Q: The target is a DUF4920 domain-containing protein from the Bacteroidota/Chlorobiota group.

Target sequence: MRASLLFLILALPLLPACQPDSADPAPAVPADAPYDVFGAAITPDDAVPVQSVAAAPADYAGRTVKLEGTVTAVCQMSGCWLTLDAGDGTGVRIVMPRQDGDYVFTVPKDIAGRTVVVQGTLEETTLDAATQAHLARDAGAEADEADFEATPELQITADAVLVQRT

Starting binder: NIIIILIKILKKLMRILKRLKRRLLMLKIALMQLQQNMRRQQQQSSSQQQQQQQRRRQQLKKRIIETMMKIRIVKRMIRIVKIMIKKAQ

The two are predicted to dock like this:
Amino acid sequence: MRASLLFLILALPLLPACQPDSADPAPAVPADAPYDVFGAAITPDDAVPVQSVAAAPADYAGRTVKLEGTVTAVCQMSGCWLTLDAGDGTGVRIVMPRQDGDYVFTVPKDIAGRTVVVQGTLEETTLDAATQAHLARDAGAEADEADFEATPELQITADAVLVQRT
Amino acid sequence: NIIIILIKILKKLMRILKRLKRRLLMLKIALMQLQQNMRRQQQQSSSQQQQQQQRRRQQLKKRIIETMMKIRIVKRMIRIVKIMIKKAQ
Repeated sequence: MRASLLFLILALPLLPACQPDSADPAPAVPADAPYDVFGAAITPDDAVPVQSVAAAPADYAGRTVKLEGTVTAVCQMSGCWLTLDAGDGTGVRIVMPRQDGDYVFTVPKDIAGRTVVVQGTLEETTLDAATQAHLARDAGAEADEADFEATPELQITADAVLVQRT
Repeated sequence: NIIIILIKILKKLMRILKRLKRRLLMLKIALMQLQQNMRRQQQQSSSQQQQQQQRRRQQLKKRIIETMMKIRIVKRMIRIVKIMIKKAQ
């Protein structure tokens, strides 16, 4: 009787919480899928899932990586950044490179939900509250600096972005 | 020193709440942009791509609901801890 009550209490919270708040791994890009190329010419071969990079960022920090993921958000001003789904509500931010104050290349603003392959240099950084509010507004949301606090973020400065065609 | 412990718990809960609210905002942005793109791209997308986007949309909706439920729980915990601090003073 006592053991049954304790088991029911423990089982009830575990059942709703057993679904992790992480995305399934992005499906592999089909070998014959065409891509639009932005930046340097790269191939989609041998890309690492973004979830693998996000799970062990120290293994990749400061290095050039080629990764694959699903786009969660794109800058609605100019396509100057995008975010990838790394699971658990965390993301990796892809920032297009600048030269002399201008972006070297940008991506289309309407690619959320698409598979991309990105090559670039990974850095671990910290976003302050003002930057987070600005980036959320760039993505089309209403946001105020008071809603945020400084947070770590994985960031890739892109050499190339392949966007899978529909 | 019970008051000091309760204040530390309150600070941690408030940080968790702020992180959950940020997460909810990011999920809502992802859903908003995905839905806009699905409307624009219906004629141009393959059947396989459309199914994939529908699955992603449903996953985002599920994550939003789960995050909202976590926020409600954390808000309740914060209220309880604030009452406990007031009673300990």

A: All structures and binding effects here, however plausible, are computed rather than measured.

Q: The first round makes three edits in the binder's first helix: Arg23→Ser, Leu25→Phe and Arg40→Leu. Arg23 contacts the target's Asp88 and Gly89, Leu25 rests on its Phe148, and Arg40 grazes its Asp110. Do they hurt or help binding?

A: They are predicted to hurt badly, so the starting binder remains the working design. No reliable binding arrangement emerges. Serine may be too short to keep Arg23's hydrogen bond to the Asp88 backbone, but the edits cannot be judged separately.

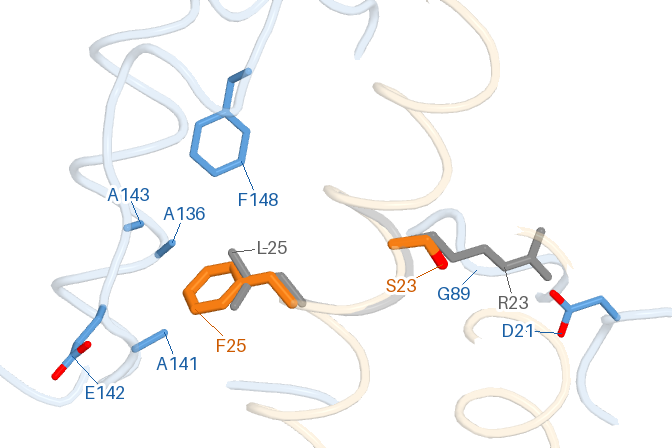
Arg23→Ser and Leu25→Phe overlaid on the earlier pose near target Gly89 and Phe148, with old side chains gray, new ones orange and target residues blue. In every panel, a dashed line is a polar contact in that particular model; the discussion ignores those that don't recur across predictions.

Q: Next come Ala30→Asn, Arg40→Asp and Gln52→Ile. Ala30 sits against the target's Thr72, Arg40 brushes its Asp110, and Gln52, in the second helix, has no lasting contact. Is this binder less effective?

A: Yes, far less in the prediction, and the edits are dropped. Its placement becomes uncertain. Asparagine might crowd a spot sized for alanine, or aspartate might repel the target's Asp110.

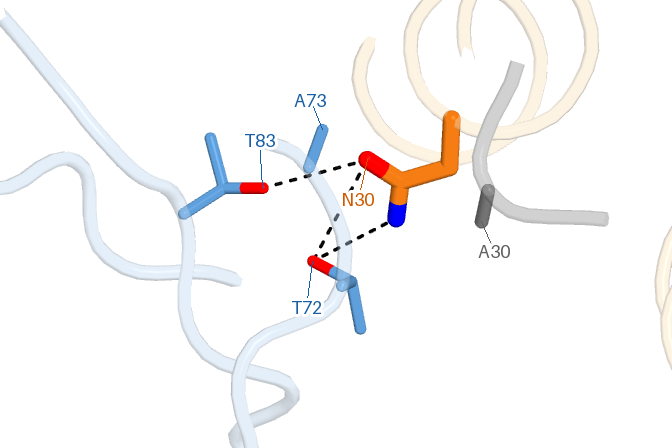
Ala30→Asn beside target Thr72, Ala73 and Thr83.

Q: Gln36, in the first helix, has no consistent partner on the target. Is binding impaired by Gln36→Lys?

A: No, predicted binding is roughly preserved, and the working design stays. Lysine only skims the target's Gln76, apparently too lightly to matter.

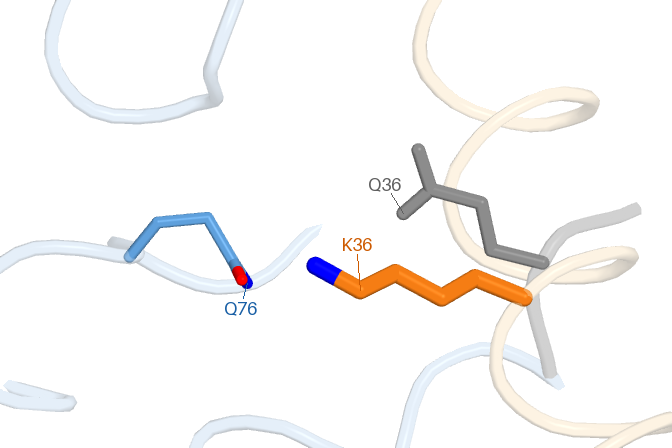
Gln36→Lys near target Gln76.

Q: Arg15, earlier in that helix, just reaches the target's Glu149. Would Arg15→Lys raise or lower binding?

A: Neither, by the prediction, so arginine stays. Lysine offers the same charge and the same faint contact, which probably explains the tie.

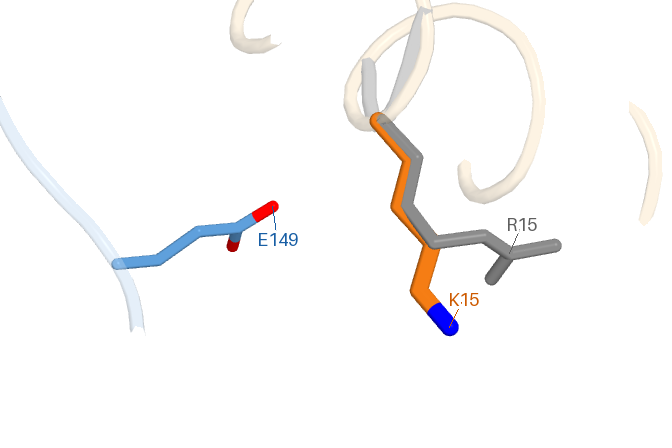
Arg15→Lys near target Glu149, with the old binder overlaid on the new pose.

Q: Gln33, also in the first helix, lies against the target's Ala73 and hydrogen-bonds to the backbone of its Val74 and Ala139. Is Gln33→Arg likely to hurt the interaction?

A: Yes, a severe loss is predicted, and glutamine stays. The binder no longer docks convincingly. Glutamine's amide can both donate and accept hydrogen bonds, whereas arginine's longer, charged side chain only donates and probably fits this site poorly.

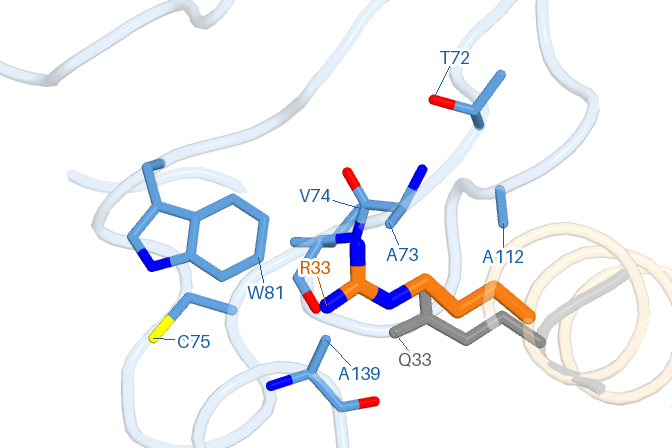
Gln33→Arg overlaid on the earlier pose among target Ala73, Val74 and Ala139.

Q: Now take Ile4→Met, Gln53→Asp and Glu66→Lys. Ile4 and Gln53 have no regular target contacts, while Glu66, in the second helix, lies near the target's similarly charged Asp21. Gain or loss?

A: A predicted gain, and all three enter the working design. Lys66 rests against the target's Asp21, Asp53 grazes its Gly113, and Met4 finds no steady partner. Relief of charge repulsion is a plausible reason, though no edit is tested alone.

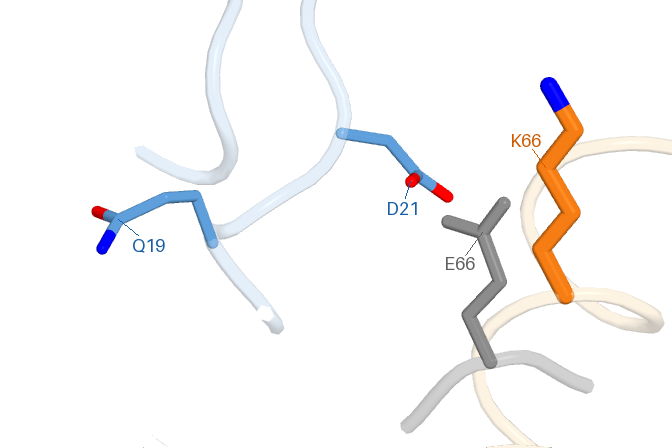
Glu66→Lys beside target Gln19 and Asp21.

Q: The second helix receives Arg63→Asn, Lys66→Ile and Lys70→Arg. Arg63 forms a salt bridge with the target's Asp85, Lys66 touches its Asp21, and Lys70 bonds to both Asp21 and the target's Gln19 backbone. Does this help or hurt?

A: It hurts predicted binding and is discarded. None of the new residues keeps a steady contact, and the binder loses packing against the target's Leu8, Leu12 and Leu15. Binder Arg56 takes over the Asp85 salt bridge, but that seemingly cannot make up for removing two positive charges facing acidic residues.

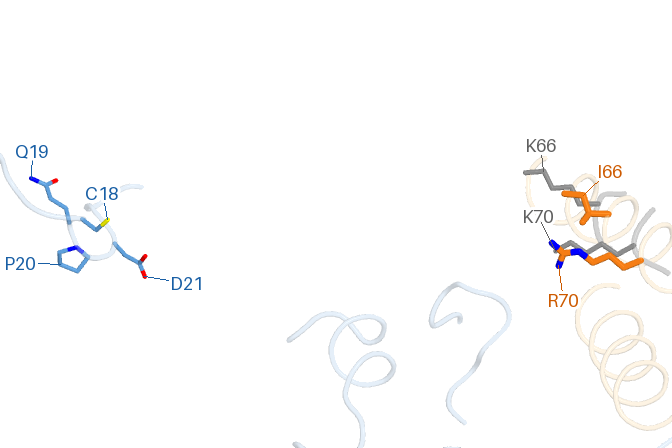
Lys70→Arg and Lys66→Ile near target Gln19 and Asp21.

Q: In the working design, Arg40 has no stable target contact. Does Arg40→Lys make the binder less effective?

A: No, it is predicted to be about equally effective, and is not adopted. Lysine gains a salt bridge to the target's Asp110, while binder Ile9 and Met84 lose their contacts with the target's Leu12 and Leu8. These changes may cancel, or an exposed salt bridge may simply add little.

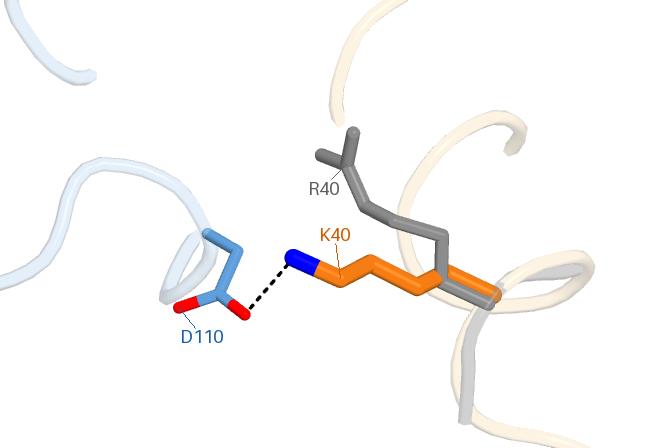
Arg40→Lys beside target Asp110.

Q: Leu6, near the start of the first helix, leans on the target's Leu5. Does Leu6→Phe impair binding?

A: No, computed binding holds about level, so leucine stays. Phenylalanine meets the same target residue, suggesting that either hydrophobic side chain serves.

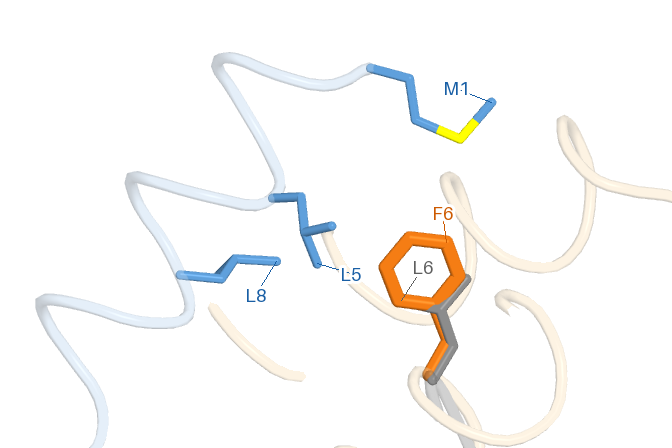
Leu6→Phe near target Met1, Leu5 and Leu8.

Q: Suppose Leu6→Phe comes with Gln33→Ile and Asn37→Glu. Leu6 and Gln33 have the contacts already described, and Asn37 hydrogen-bonds to the backbone of the target's Asp110 and Ala112. Would binding rise or fall?

A: It is expected to fall sharply, and the set is rejected. No dependable pose is found. Since Leu6→Phe alone is harmless in the prediction, suspicion falls on the other two: isoleucine's side chain cannot hydrogen-bond, and glutamate brings negative charge toward the target's Asp110.

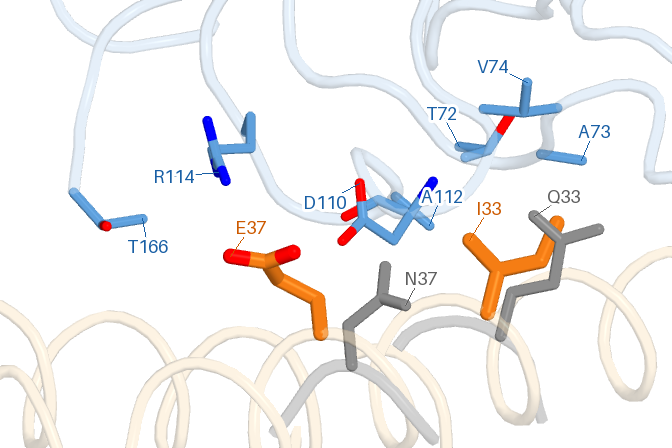
Gln33→Ile and Asn37→Glu overlaid on the earlier pose near target Ala73, Val74, Asp110 and Ala112.

Q: Arg56, in the second helix, touches the target's Thr70 and Gly113 and hydrogen-bonds to that glycine's backbone. Is Arg56→Phe likely to hurt?

A: No, it is predicted to help, and it joins the working design. The ring lies against the target's Thr70, Asp85 and Gly113. The binder shifts, giving up Lys70's salt bridge to the target's Asp21 and contacts with its Leu12 and Leu15. A broad, rigid ring probably covers this patch better than a flexible arginine.

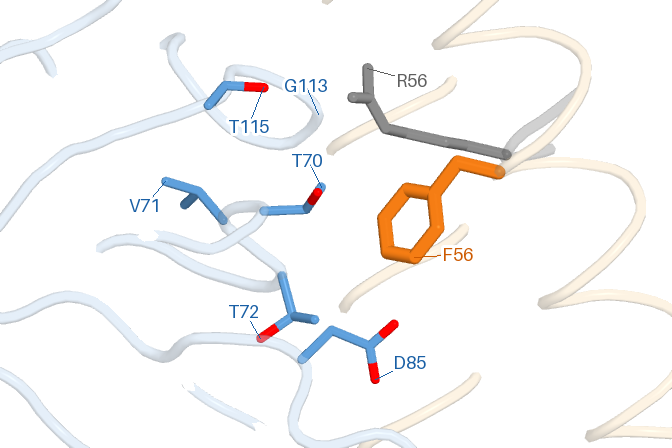
Arg56→Phe against target Thr70, Asp85 and Gly113.

Q: Leu34, within the first helix, lightly touches the target's Ala112 and Gly113. Is Leu34→Pro a gain or a loss?

A: A large predicted loss, so leucine stays. Proline meets the target's Gln76 and Asp110 as the binder moves. Binder Gln33 and Gln35 gain contacts, but Ile29, Met32 and Asn37 lose theirs with the target's Ala139, Gly140 and Asp110 backbone, respectively. Proline lacks the backbone hydrogen a helix needs and likely distorts this stretch.

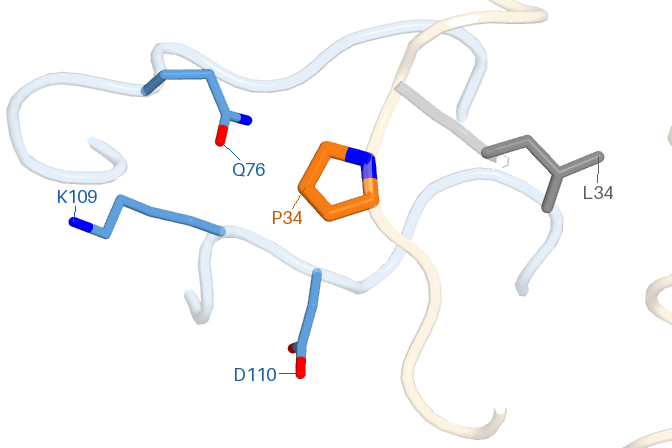
Leu34→Pro near target Gln76 and Asp110, with the old binder overlaid on the new pose.

Q: Ser46, in the loop between the first two helices, grazes the target's Thr166. Does Ser46→Ala hurt or help?

A: It hurts greatly in the prediction and is not kept. Alanine has no steady contact, and binder Gln41 loses its hydrogen bond to the target's Asp110 backbone. These contacts hardly explain so large a drop; perhaps serine supports the turn.

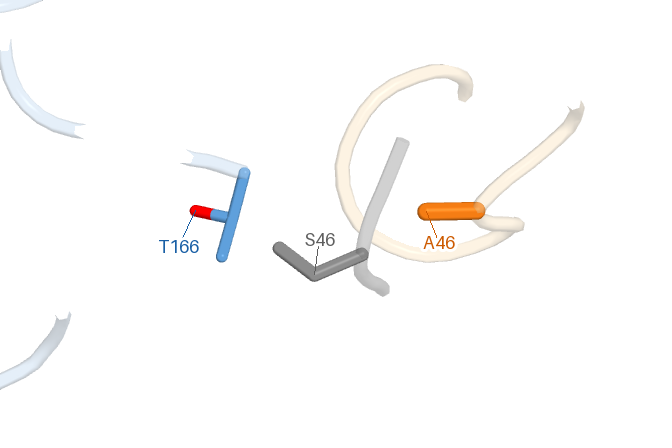
Ser46→Ala near target Thr166.

Q: Gln44, at the end of the first helix, also brushes the target's Thr166. Is the binder less effective with Gln44→Asn?

A: No, it is modelled as about equally effective, and glutamine stays. The shorter amide keeps a marginal contact, and binder Ser45 now touches that threonine too. Side-chain length seems to matter little here.

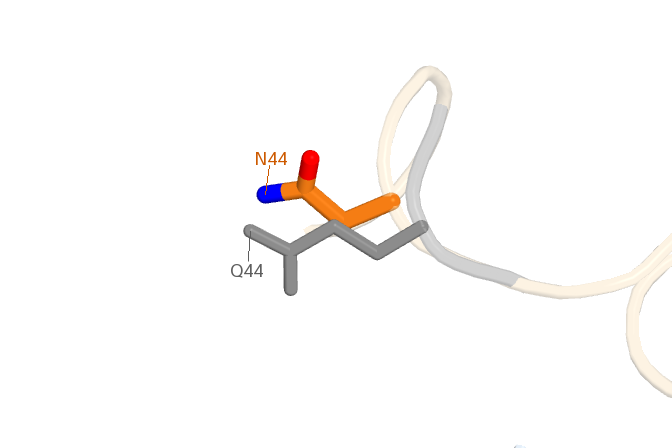
Gln44→Asn, with no target residue close enough to be drawn.

Q: Consider Arg40→Lys, Asp53→Leu and Phe56→Val. Arg40 and Asp53 skim the target's Asp110 and Gly113, respectively, while Phe56 covers its Thr70, Asp85 and Gly113. Is binding impaired?

A: Yes, heavily in the prediction, and the working design stands. Lys40 has no steady partner, Leu53 meets the target's Gly113, and Val56 touches its Pro27 and Thr70. Binder Lys18 gains a hydrogen bond to the target's Phe148 backbone, while Gln41 loses its bond to Asp110. Valine may be too small to replace the ring, though the other edits could contribute.

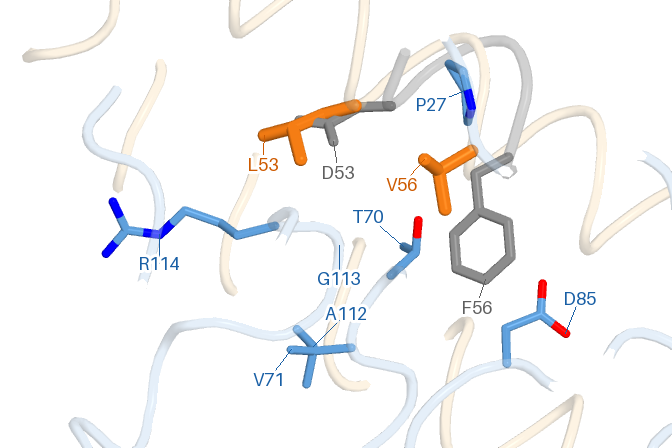
Phe56→Val and Asp53→Leu near target Pro27, Thr70, Asp85 and Gly113.

Q: Another round combines Leu34→Phe, Asn37→Gln and Gln52→Asp. Leu34 grazes the target's Ala112 and Gly113, Asn37 bonds to its Asp110 and Ala112 backbone, and Gln52 now hydrogen-bonds to its Thr115 and Gly113 backbone. Would these raise or lower binding?

A: Lower it greatly, the prediction says, so they are dropped. The binder sits differently. Phe34 and Gln37 contact the target's Ala112, but Gln37 keeps only the Ala112 hydrogen bond, and Asp52 loses both of glutamine's. Those bonds may need side chains of the right reach, although the blame cannot be divided.

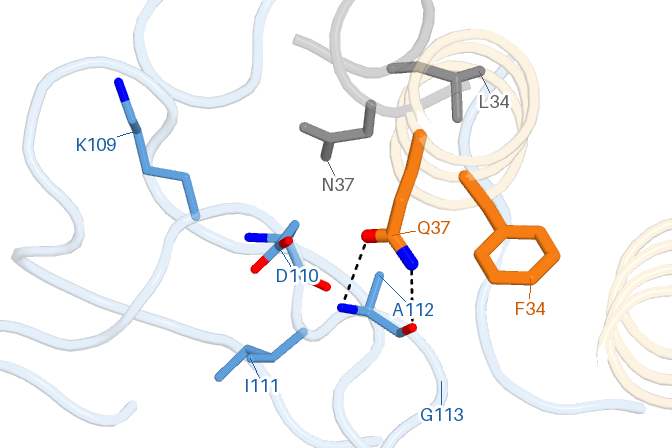
Asn37→Gln and Leu34→Phe near target Asp110, Ala112 and Gly113.

Q: Which design comes out best?

A: The one carrying Ile4→Met, Gln53→Asp, Glu66→Lys and Arg56→Phe, which is predicted to bind far better than the start and has a confidently modelled interface.

Its sequence: NIIMILIKILKKLMRILKRLKRRLLMLKIALMQLQQNMRRQQQQSSSQQQQQDQRFRQQLKKRIIKTMMKIRIVKRMIRIVKIMIKKAQ

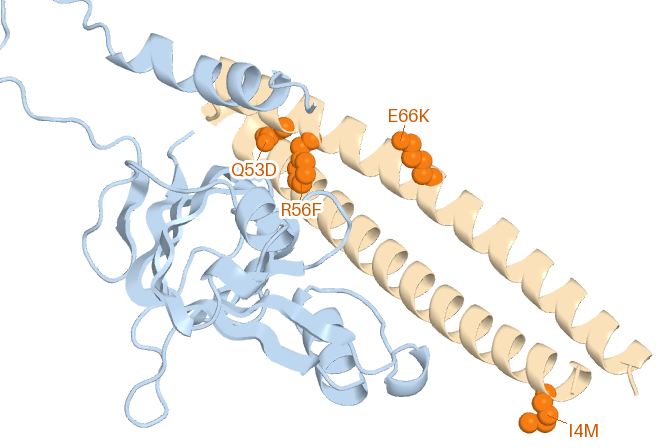
The whole final complex, with the target pale blue, the binder pale orange and side chains that differ from the start as orange spheres.

Q: What does this target want from a binder?

A: The predictions favor a first helix whose amides bond to the target's backbone: Gln33 to Val74 and Ala139, Asn37 to Asp110 and Ala112, and Gln41 to Asp110. Nonpolar binder residues Leu25, Ile29 and Met32 cover the target's Phe148, Ala136 and Gly140 region, and small Ala30 fits against its Thr72. Binder Arg19 pairs with the target's Glu149, and Arg22 bonds to its Gln132.

On the second helix, they favor an aromatic ring at 56, glutamine at 52 and positive charge at 63, facing the target's Asp85. Lysine at 66 may also help, though its contact with the target's Asp21 does not persist in the final model.

Binder positions 6, 15, 36, 40 and 44 tolerate the single edits tried. The predictions argue against arginine at 33, proline at 34 and alanine at 46 and, less certainly, against shrinking the ring at 56 or placing acidic side chains beside the target's aspartates.